A phenylalanine closed the target chain, an aromatic ring on the very last residue of a loose tail, and several side chains of the starting nanobody gathered around it. Our target was a metalloregulator transcription factor of the ArsR/SmtB family from Gammaproteobacteria. Every structure and binding effect here was inferred by computation, and none was observed in an experiment.

The target sequence was: MNVINFYKLLSDPSRLKILLLLQQEELCVCELMHALEESQPKVSRNLSELKKGKLVIDRKSAQWVFYKLNPDLESWIKNVITETGKFNSQLTSTPLSRLDKMENRPNKF

The starting nanobody was: QVQLQESGGGLVQAGGSLRLSCAVSGIISGFGRTYWYRQAPGKQRELVAIIRPRGSTQYADSAKGRFTISRDNTKNTVYLQMDNLKPEDTAVYYCNAHFGFEEYWGQGTQVTVSS

Predicted starting complex, target first:
């Protein structure tokens, strides 16, 4: 991945928060909408950009599409994402609290 | 190197209780998302319970009301308290933990529930 394109993907507040939330667990669009209090078109567009940049991948499970971090990312990219989340927990603390209280989360069982 | 070790399995009569432990060793920066799975003979592995880094939990329908996942941060250990056990709970139980891009599995502990 081109390093400039990687940082351009991270420079958007919504895309960065999505990426850091997916570091915690795989999530569907509905969970990301709830966590971020953002519209489906905005979340879907940002997921599409992250997927095009190969930072995230999806999988289908029953009726749901779950997104997760691409496990095959280069080590330096993994390290940047990991350090960003570790030292900037304020970016995800409120979204994670909303997820903890979310009713009717997709059944991962 | 991070390692997970399950313990607490054994033979118990129906209606009884067991507490499984998943001890995490190695250098970690905090607790990751932790799962308990089980696999009965001839069946696929199934997810039983989840505990997330912030402490929220989720359970399979077969476990609700009978099983409790919990965590002791001072011992780096995740527990599965299993009450009112039934013969269909007989399985090998595995813990699985996620720390960022890393995923770890224990070797499993056998639980056998006799009627």
């Amino acid at each position: 991945m081109n390093v400039i394109n990687f940082y351009k993907l991270l420079s958007d507040p919504s895309r960065l928060k999505i990426l850091l939330l997916l570091q915690q667990e795989e999530l569907c669009v509905c969970e990301l909408m709830h966590a971020l209090e953002e519209s489906q078109p905005k979340v879907s567009r940002n997921l599409s950009e992250l997927k095009k940049g190969k930072l995230v991948i999806d999988r289908k499970s029953a009726q749901w599409v779950f997104y997760k971090l691409n496990p095959d990312l280069e080590s330096w990219i993994k390290n940047v994402i990991t350090e960003t989340g570790k030292f900037n927990s304020q970016l995800t603390s409120t979204p994670l609290s909303r997820l903890d209280k979310m009713e009717n989360r997709p059944n991962k069982f | 190197q991070v390692q997970l070790q399950e313990s607490g399995g054994g033979l118990v009569q129906a209606g009884g209780s067991l507490r499984l432990s998943c001890a995490v060793s190695g250098i970690i920066s905090g607790f990751g998302r932790t799962y308990w799975y089980r696999q009965a003979p001839g069946k696929q592995r199934e997810l039983v319970a989840i505990i997330r880094p912030r402490g929220s939990t989720q359970y399979a329908d077969s476990a609700k009301g009978r099983f409790t996942i919990s965590r002791d941060n001072t011992k780096n250990t995740v527990y599965l308290q299993m009450d009112n056990l039934k013969p269909e709970d007989t399985a090998v139980y595995y813990c699985n933990a996620h720390f960022g891009f890393e995923e770890y599995w224990g070797q499993g502990t056998q639980v056998t529930v006799s009627s």

Numbering ran sequentially along each chain, with no antibody scheme. Swaps were always made in the binder, and each trial was compared with the best so far, the working design.

Trial 1 combined R33Y, T34M, P53L and E102D. In CDR1, R33 had hydrogen-bonded to the target's Q24 backbone and lain against E25. P53 had grazed Q24, and the other two had no lasting contact. The predicted effect was neutral, so we kept the starting design. Y33 hydrogen-bonded to E25 and still rested on it, perhaps trading one polar contact for another.

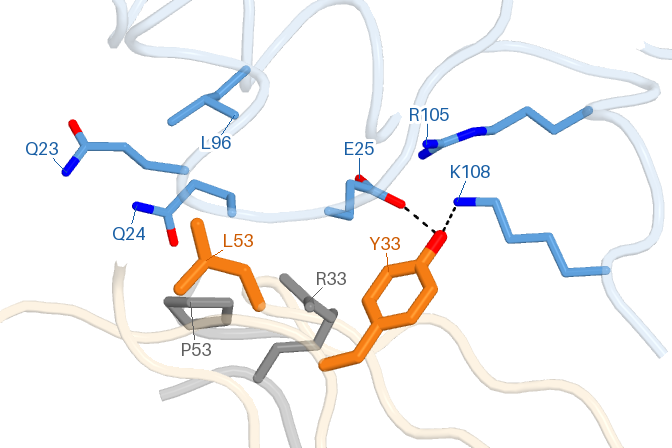
R33Y and P53L near the target's Q24 and E25, with old side chains gray, new ones orange and target residues blue. Only one of the repeated predictions is pictured each time, with dashes for its possible hydrogen bonds; the description keeps to bonds found in a majority of the models.

Trial 2 was R54N, in CDR2, where the arginine had leaned on the target's L96 and formed a salt bridge with D100. The variant was a poorer predicted binder. Asparagine managed a hydrogen bond to D100, but the pose shifted, and the binder's R33 lost its bond to Q24 while its E102 paired with K78. The short amide probably replaced neither the arginine's packing nor its charge.

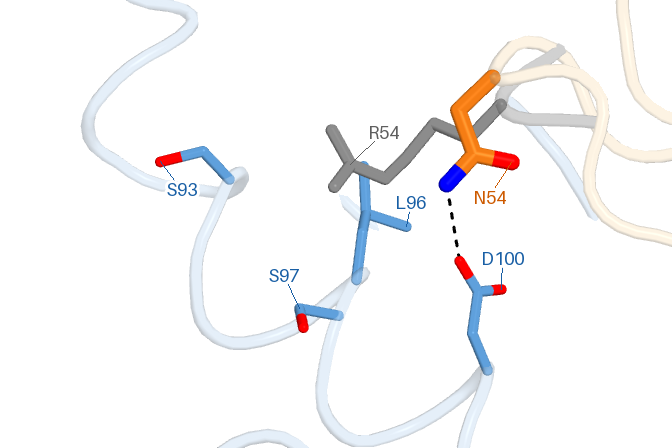
R54N beside the target's L96, S97 and D100.

Trial 3 paired P53E, at the proline that grazed Q24, with R54K, at the arginine spanning L96 and D100. This brought a predicted loss. E53 still only brushed Q24, and K54 touched D100 with no salt bridge and no packing on L96. A positive charge at 54 was apparently not enough, though the glutamate may have shared the blame.

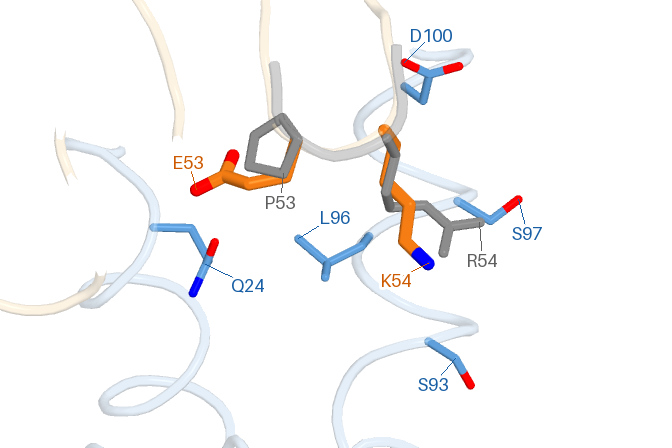
R54K and P53E with the target's Q24, L96 and D100.

Trial 4 made I50Y, P53Y, Q58I and G100H. The binder's I50 and Q58 had both rested on that terminal phenylalanine, F109, while P53 and G100 had skimmed Q24 and Q23. The variant was far inferior by the score, and no reliable pose emerged. Three of the swaps added rings, so crowding was plausible, but none could be singled out.

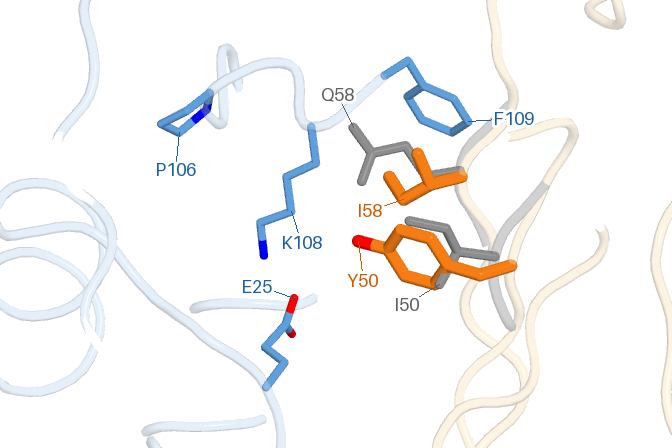
Q58I and I50Y, laid onto the earlier design's pose, near the target's K108 and F109.

Trial 5 brought R33W, R52L, P53Y and F101Y. R33 and P53 had met the target's Q24, and R33 also E25. R52 had formed a salt bridge with E25, close to the like charges of R105 and K108. In CDR3, F101 had nestled among L69, L73, K78 and I81. The predicted effect was negative. With several contacts altered and no trustworthy pose, the cause stayed open.

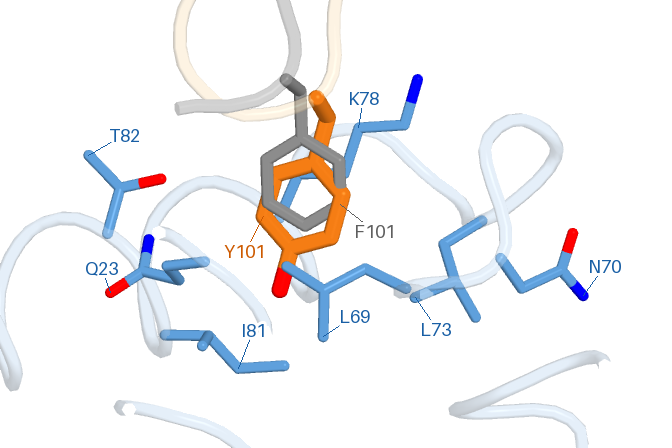
F101Y with the target's L69, L73, K78 and I81.

Trial 6 was F101W alone, at the ring held by L69, L73, K78 and I81. Predicted binding was essentially unchanged, and the phenylalanine stayed. Tryptophan kept all four partners and added hydrogen bonds to T82 and the K78 backbone. This pocket seemed to have room for a larger aromatic, without rewarding the extra bonds.

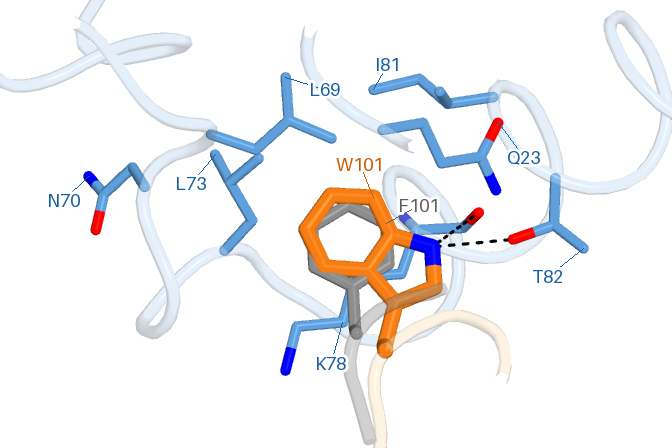
F101W among the target's L69, L73, K78, I81 and T82.

Trial 7 joined R52Q, R54I, Q58M and G100N. The arginines had held salt bridges to the target's E25 and D100, Q58 had lain on F109, and G100 had skimmed Q23. The set was predicted to destabilize the complex. Q52 hardly reached E25, M58 left F109, and the binder's R33 traded its Q24 bond for a salt bridge with E25. Those losses probably outweighed I54 packing on L96 and D100, and N100 bonding to Q23 and T82.

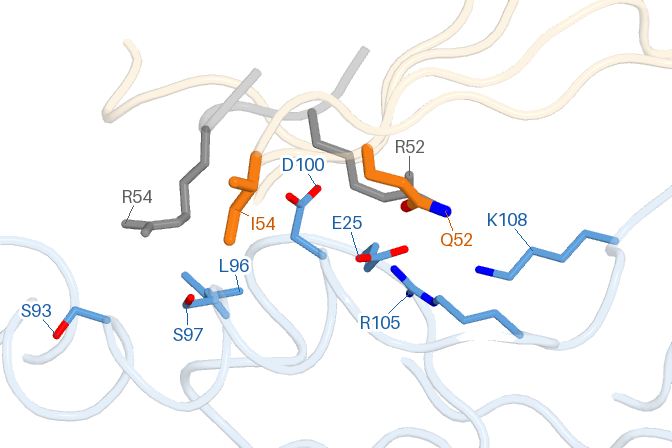
R54I and R52Q with the target's E25, L96, D100 and R105.

Trial 8 put F101E into the pocket of L69, L73, K78 and I81. The outcome was a predicted loss, with no dependable pose. Although the target's lysine offered an opposite charge, a carboxylate was likely a poor substitute for a ring among leucines and isoleucine.

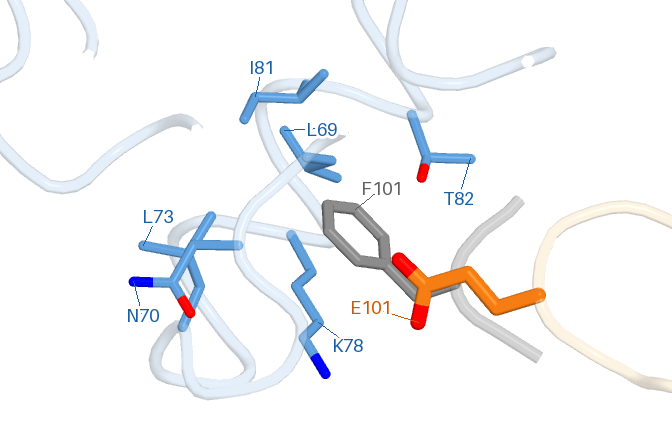
F101E with the target's L69, L73, K78 and I81.

Trial 9 coupled R54S with Y59L. R54 had engaged L96 and D100, and Y59 had only brushed F109. By the score, the pair was inferior. Serine hydrogen-bonded to D100 but left L96 uncovered, and L59 had no steady partner. As with asparagine, a small polar side chain at 54 seemed to offer too little.

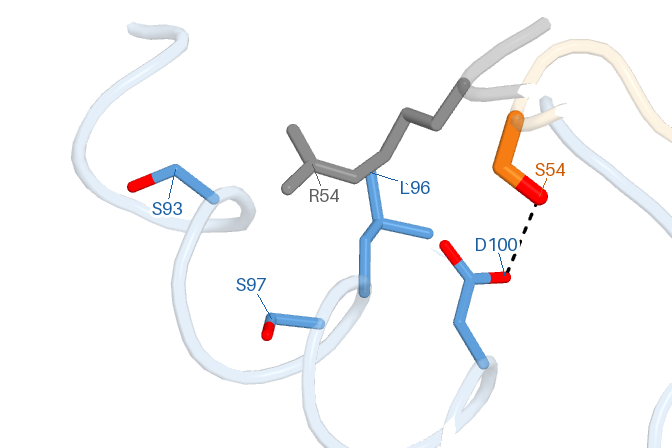
R54S beside the target's L96 and D100.

Trial 10 made R33S, S56T, Y59I and F101Y. R33 had held Q24 and E25, S56 and Y59 had grazed D100 and F109, and F101 had filled its pocket. We got a poorer predicted binder. T56 packed on D100, but S33 barely reached its partners and I59 had none. Y101 bonded to the K78 backbone while giving up L73 and I81, so thinner packing at 33 and 101 was a likely cost.

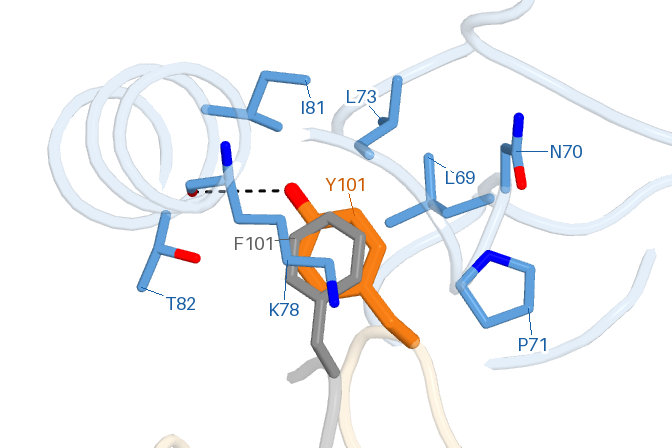
F101Y with the target's L69, L73, K78 and I81.

Trial 11 tried R33Y, I50V, P53L and G100R. R33 had contacted Q24 and E25, I50 had rested on F109, and P53 and G100 had lightly touched Q24 and Q23. There was no clear predicted gain or loss, and nothing was kept. Y33 stayed on E25 and V50 on F109, while R100 lay against Q23 and T82 and made a backbone bond with Q23. These fairly similar contacts at 33 and 50 may explain the tolerance.

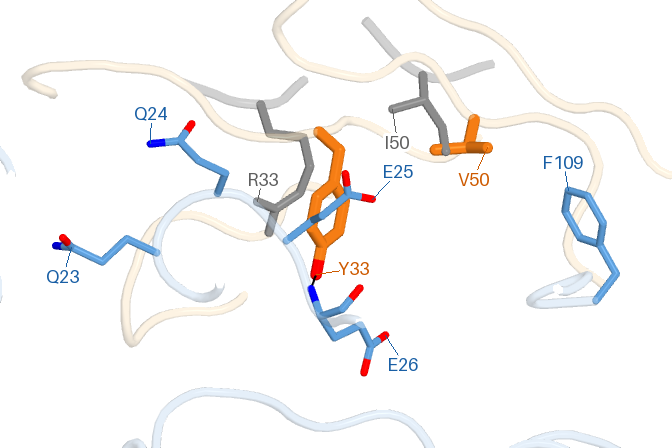
R33Y and I50V with the target's Q24, E25 and F109.

Trial 12 was I50G with F101V, at the residues facing F109 and the L69 pocket. The predicted loss was large, and the complex found no credible pose. Shrinking both side chains presumably stripped nonpolar surface from two separate patches, though their shares could not be separated.

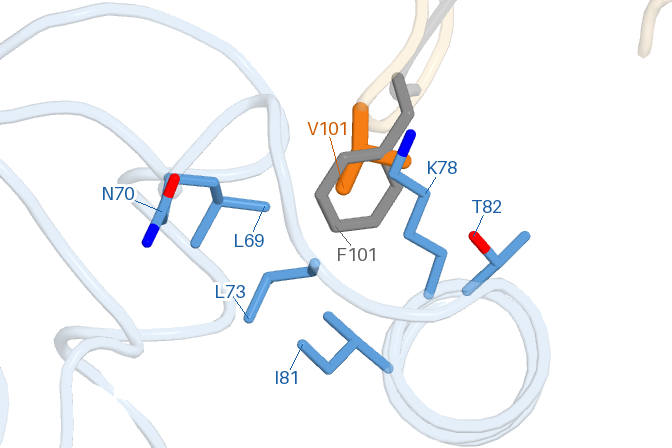
F101V with the target's L69, L73, K78 and I81.

Trial 13 combined R52Q, at the salt bridge to E25, with S56K, at the serine grazing D100. The predicted effect was negative. Q52 scarcely touched E25, K56 only skimmed the target's M102 and R105, and the binder's R33 lost its Q24 bond. Both variants with glutamine at 52 had lost ground, suggesting that the R52 salt bridge was worth its positive neighbors.

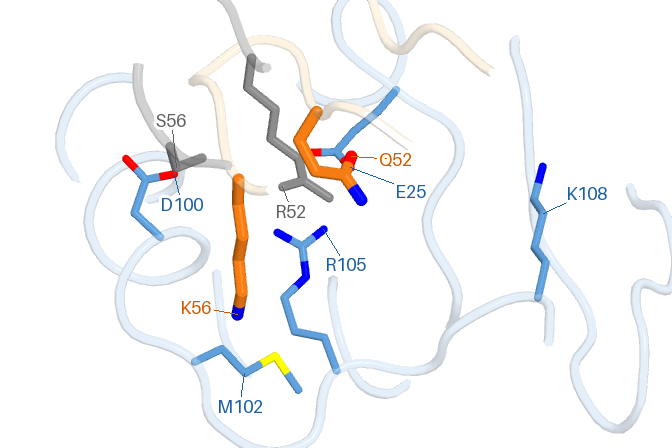
R52Q and S56K with the target's E25, D100, M102 and R105.

Trial 14 was G32Y, at a CDR1 glycine with no lasting target contact. It was predicted to stabilize the complex and became the working design. Y32 hydrogen-bonded to the target's K86. The binder's F31 also gained a backbone bond to Q24, and its F99 settled onto Q23 and Q24. The tyrosine may have helped as much by positioning these loops as through its own bond.

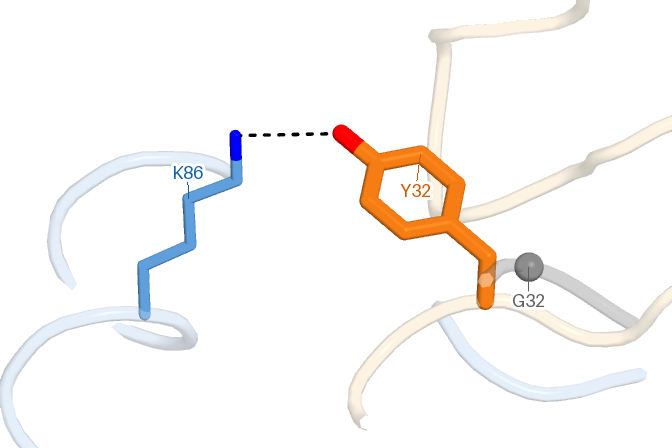
G32Y beside the target's K86.

Trial 15 moved next door with F31Y. The phenylalanine had packed on K86 while its backbone bonded to Q24. The variant was about level by the score, and we left it behind. Tyrosine lost the K86 packing but kept the backbone bond, perhaps the more important of the two.

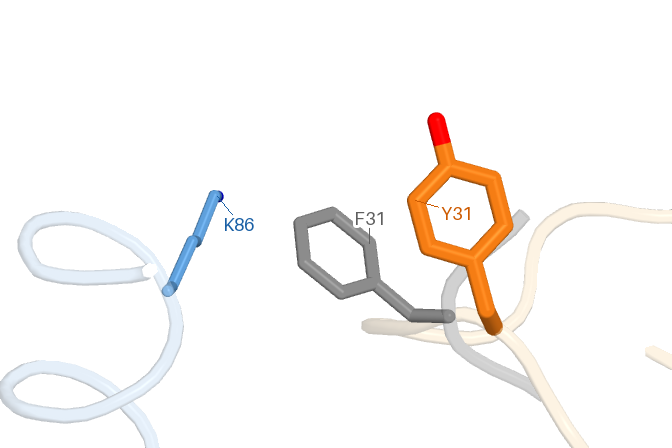
F31Y beside the target's K86.

Trial 16 made P53T, R54L, F99W and E103D. P53 had grazed Q24, R54 had engaged L96 and D100, F99 had lain on Q23, Q24 and K86, and E103 had no steady partner. The result was a predicted gain, and all four were carried forward. T53 hydrogen-bonded to Q24, L54 packed on L96, S97 and D100, and W99 spread over Q23, T82, G85 and K86. The binder's S56 also bonded to D100. No one swap could claim the credit, but the salt bridge at 54 appeared dispensable in this setting, possibly because leucine still covered the helix.

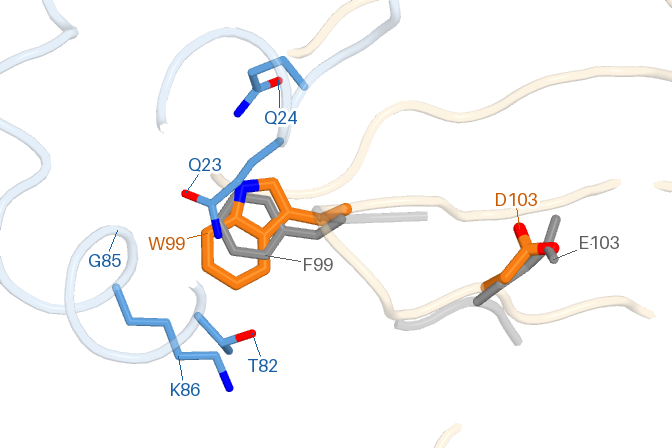
F99W and E103D with the target's Q23, T82, G85 and K86.

Trial 17 tested T34M alone, at a threonine with no regular target contact. It was a poorer predicted binder than the working design. Methionine found no partner either, and the binder's F31 lost its backbone bond to Q24. An indirect disturbance of CDR1 was possible, although the same swap had passed without net cost among those of trial 1.

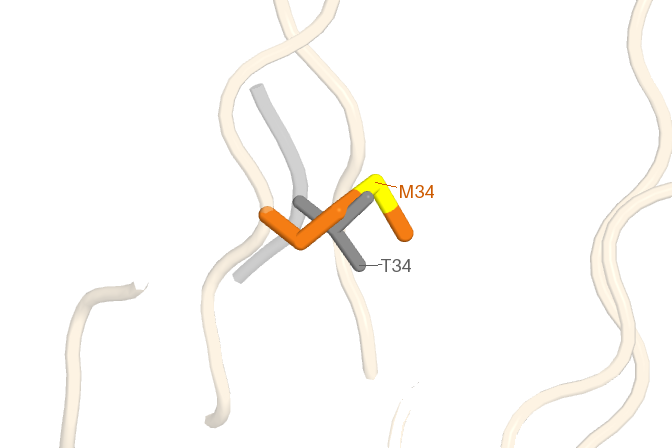
T34M, with no target residue close enough to be drawn.

Trial 18 paired I28D with Y59F. I28 had made no steady contact, and Y59 had only brushed F109. The pair was superior by the score and entered the working design. Neither position changed its contacts, so these did not explain the gain. Elsewhere, the binder's H98 bonded to the Q23 backbone and packed on Q24, while R33 came off E25.

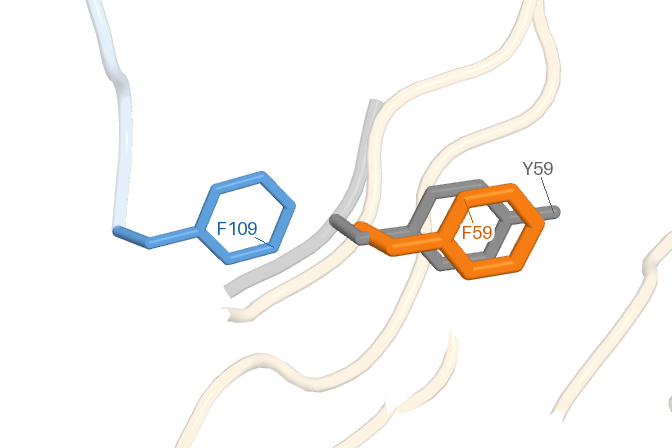
Y59F near the target's F109.

Trial 19 was Q58W with G100I. Q58 had rested on F109, and G100 had by now formed a backbone-to-backbone bond with Q23. The predicted effect was strongly negative, and both were discarded. W58 stayed on F109 and I100 packed on Q23 and T82, but that backbone bond vanished, as did the one from the binder's F31 to Q24. Asparagine and arginine at 100 had made the Q23 bond, so isoleucine's branching may have interfered, though tryptophan could also have displaced the binder.

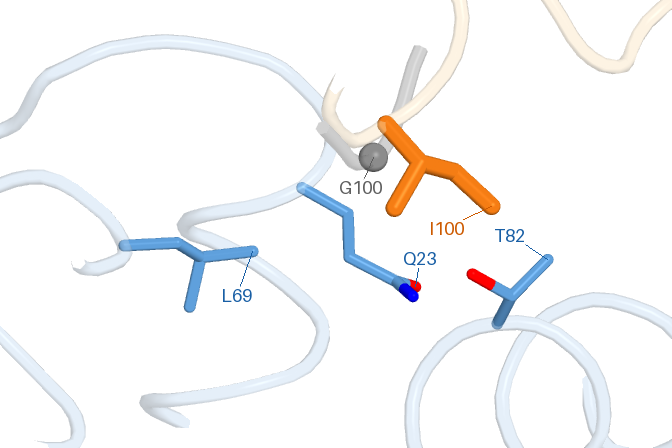
G100I with the target's Q23, L69 and T82.

The best design overall was that of trial 18, carrying I28D, G32Y, P53T, R54L, Y59F, F99W and E103D. It was a far better predicted binder than the start, with a confidently modelled interface.

Its sequence was: QVQLQESGGGLVQAGGSLRLSCAVSGIDSGFYRTYWYRQAPGKQRELVAIIRTLGSTQFADSAKGRFTISRDNTKNTVYLQMDNLKPEDTAVYYCNAHWGFEDYWGQGTQVTVSS

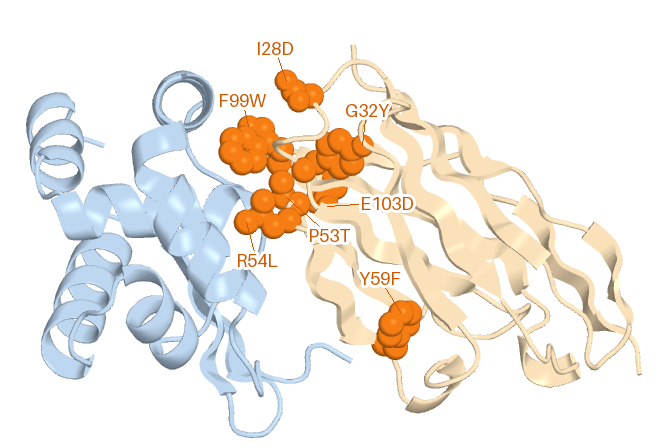
The whole final complex, with the target pale blue, the binder pale orange and the side chains that differ from the start as orange spheres.

So what did this target want? The predictions favored hydrogen bonds around its Q23 and Q24, supplied by the binder's F31, R33, T53, H98 and G100, most of them involving backbone. They favored tyrosine at 32, although its own bond to K86 was no longer among the final contacts, and a large aromatic at 99 against Q23 and G85. The pocket of L69, L73, K78 and I81 suited phenylalanine or tryptophan at 101. The target's E25 suited arginine at 52, and its L96 to D100 stretch suited a side chain at 54 that packed on L96, leucine in the best design, with S56 bonding to D100. The terminal F109 was cradled by the binder's L47, I50, Q58 and A60.

The predictions disfavored an acid at 101, small polar residues at 54 and methionine at 34 in the later design. With less certainty, because the swaps came in groups, they also disfavored glutamine at 52, shrinking 50 and 101 together, and bulk at 58 combined with branching at 100.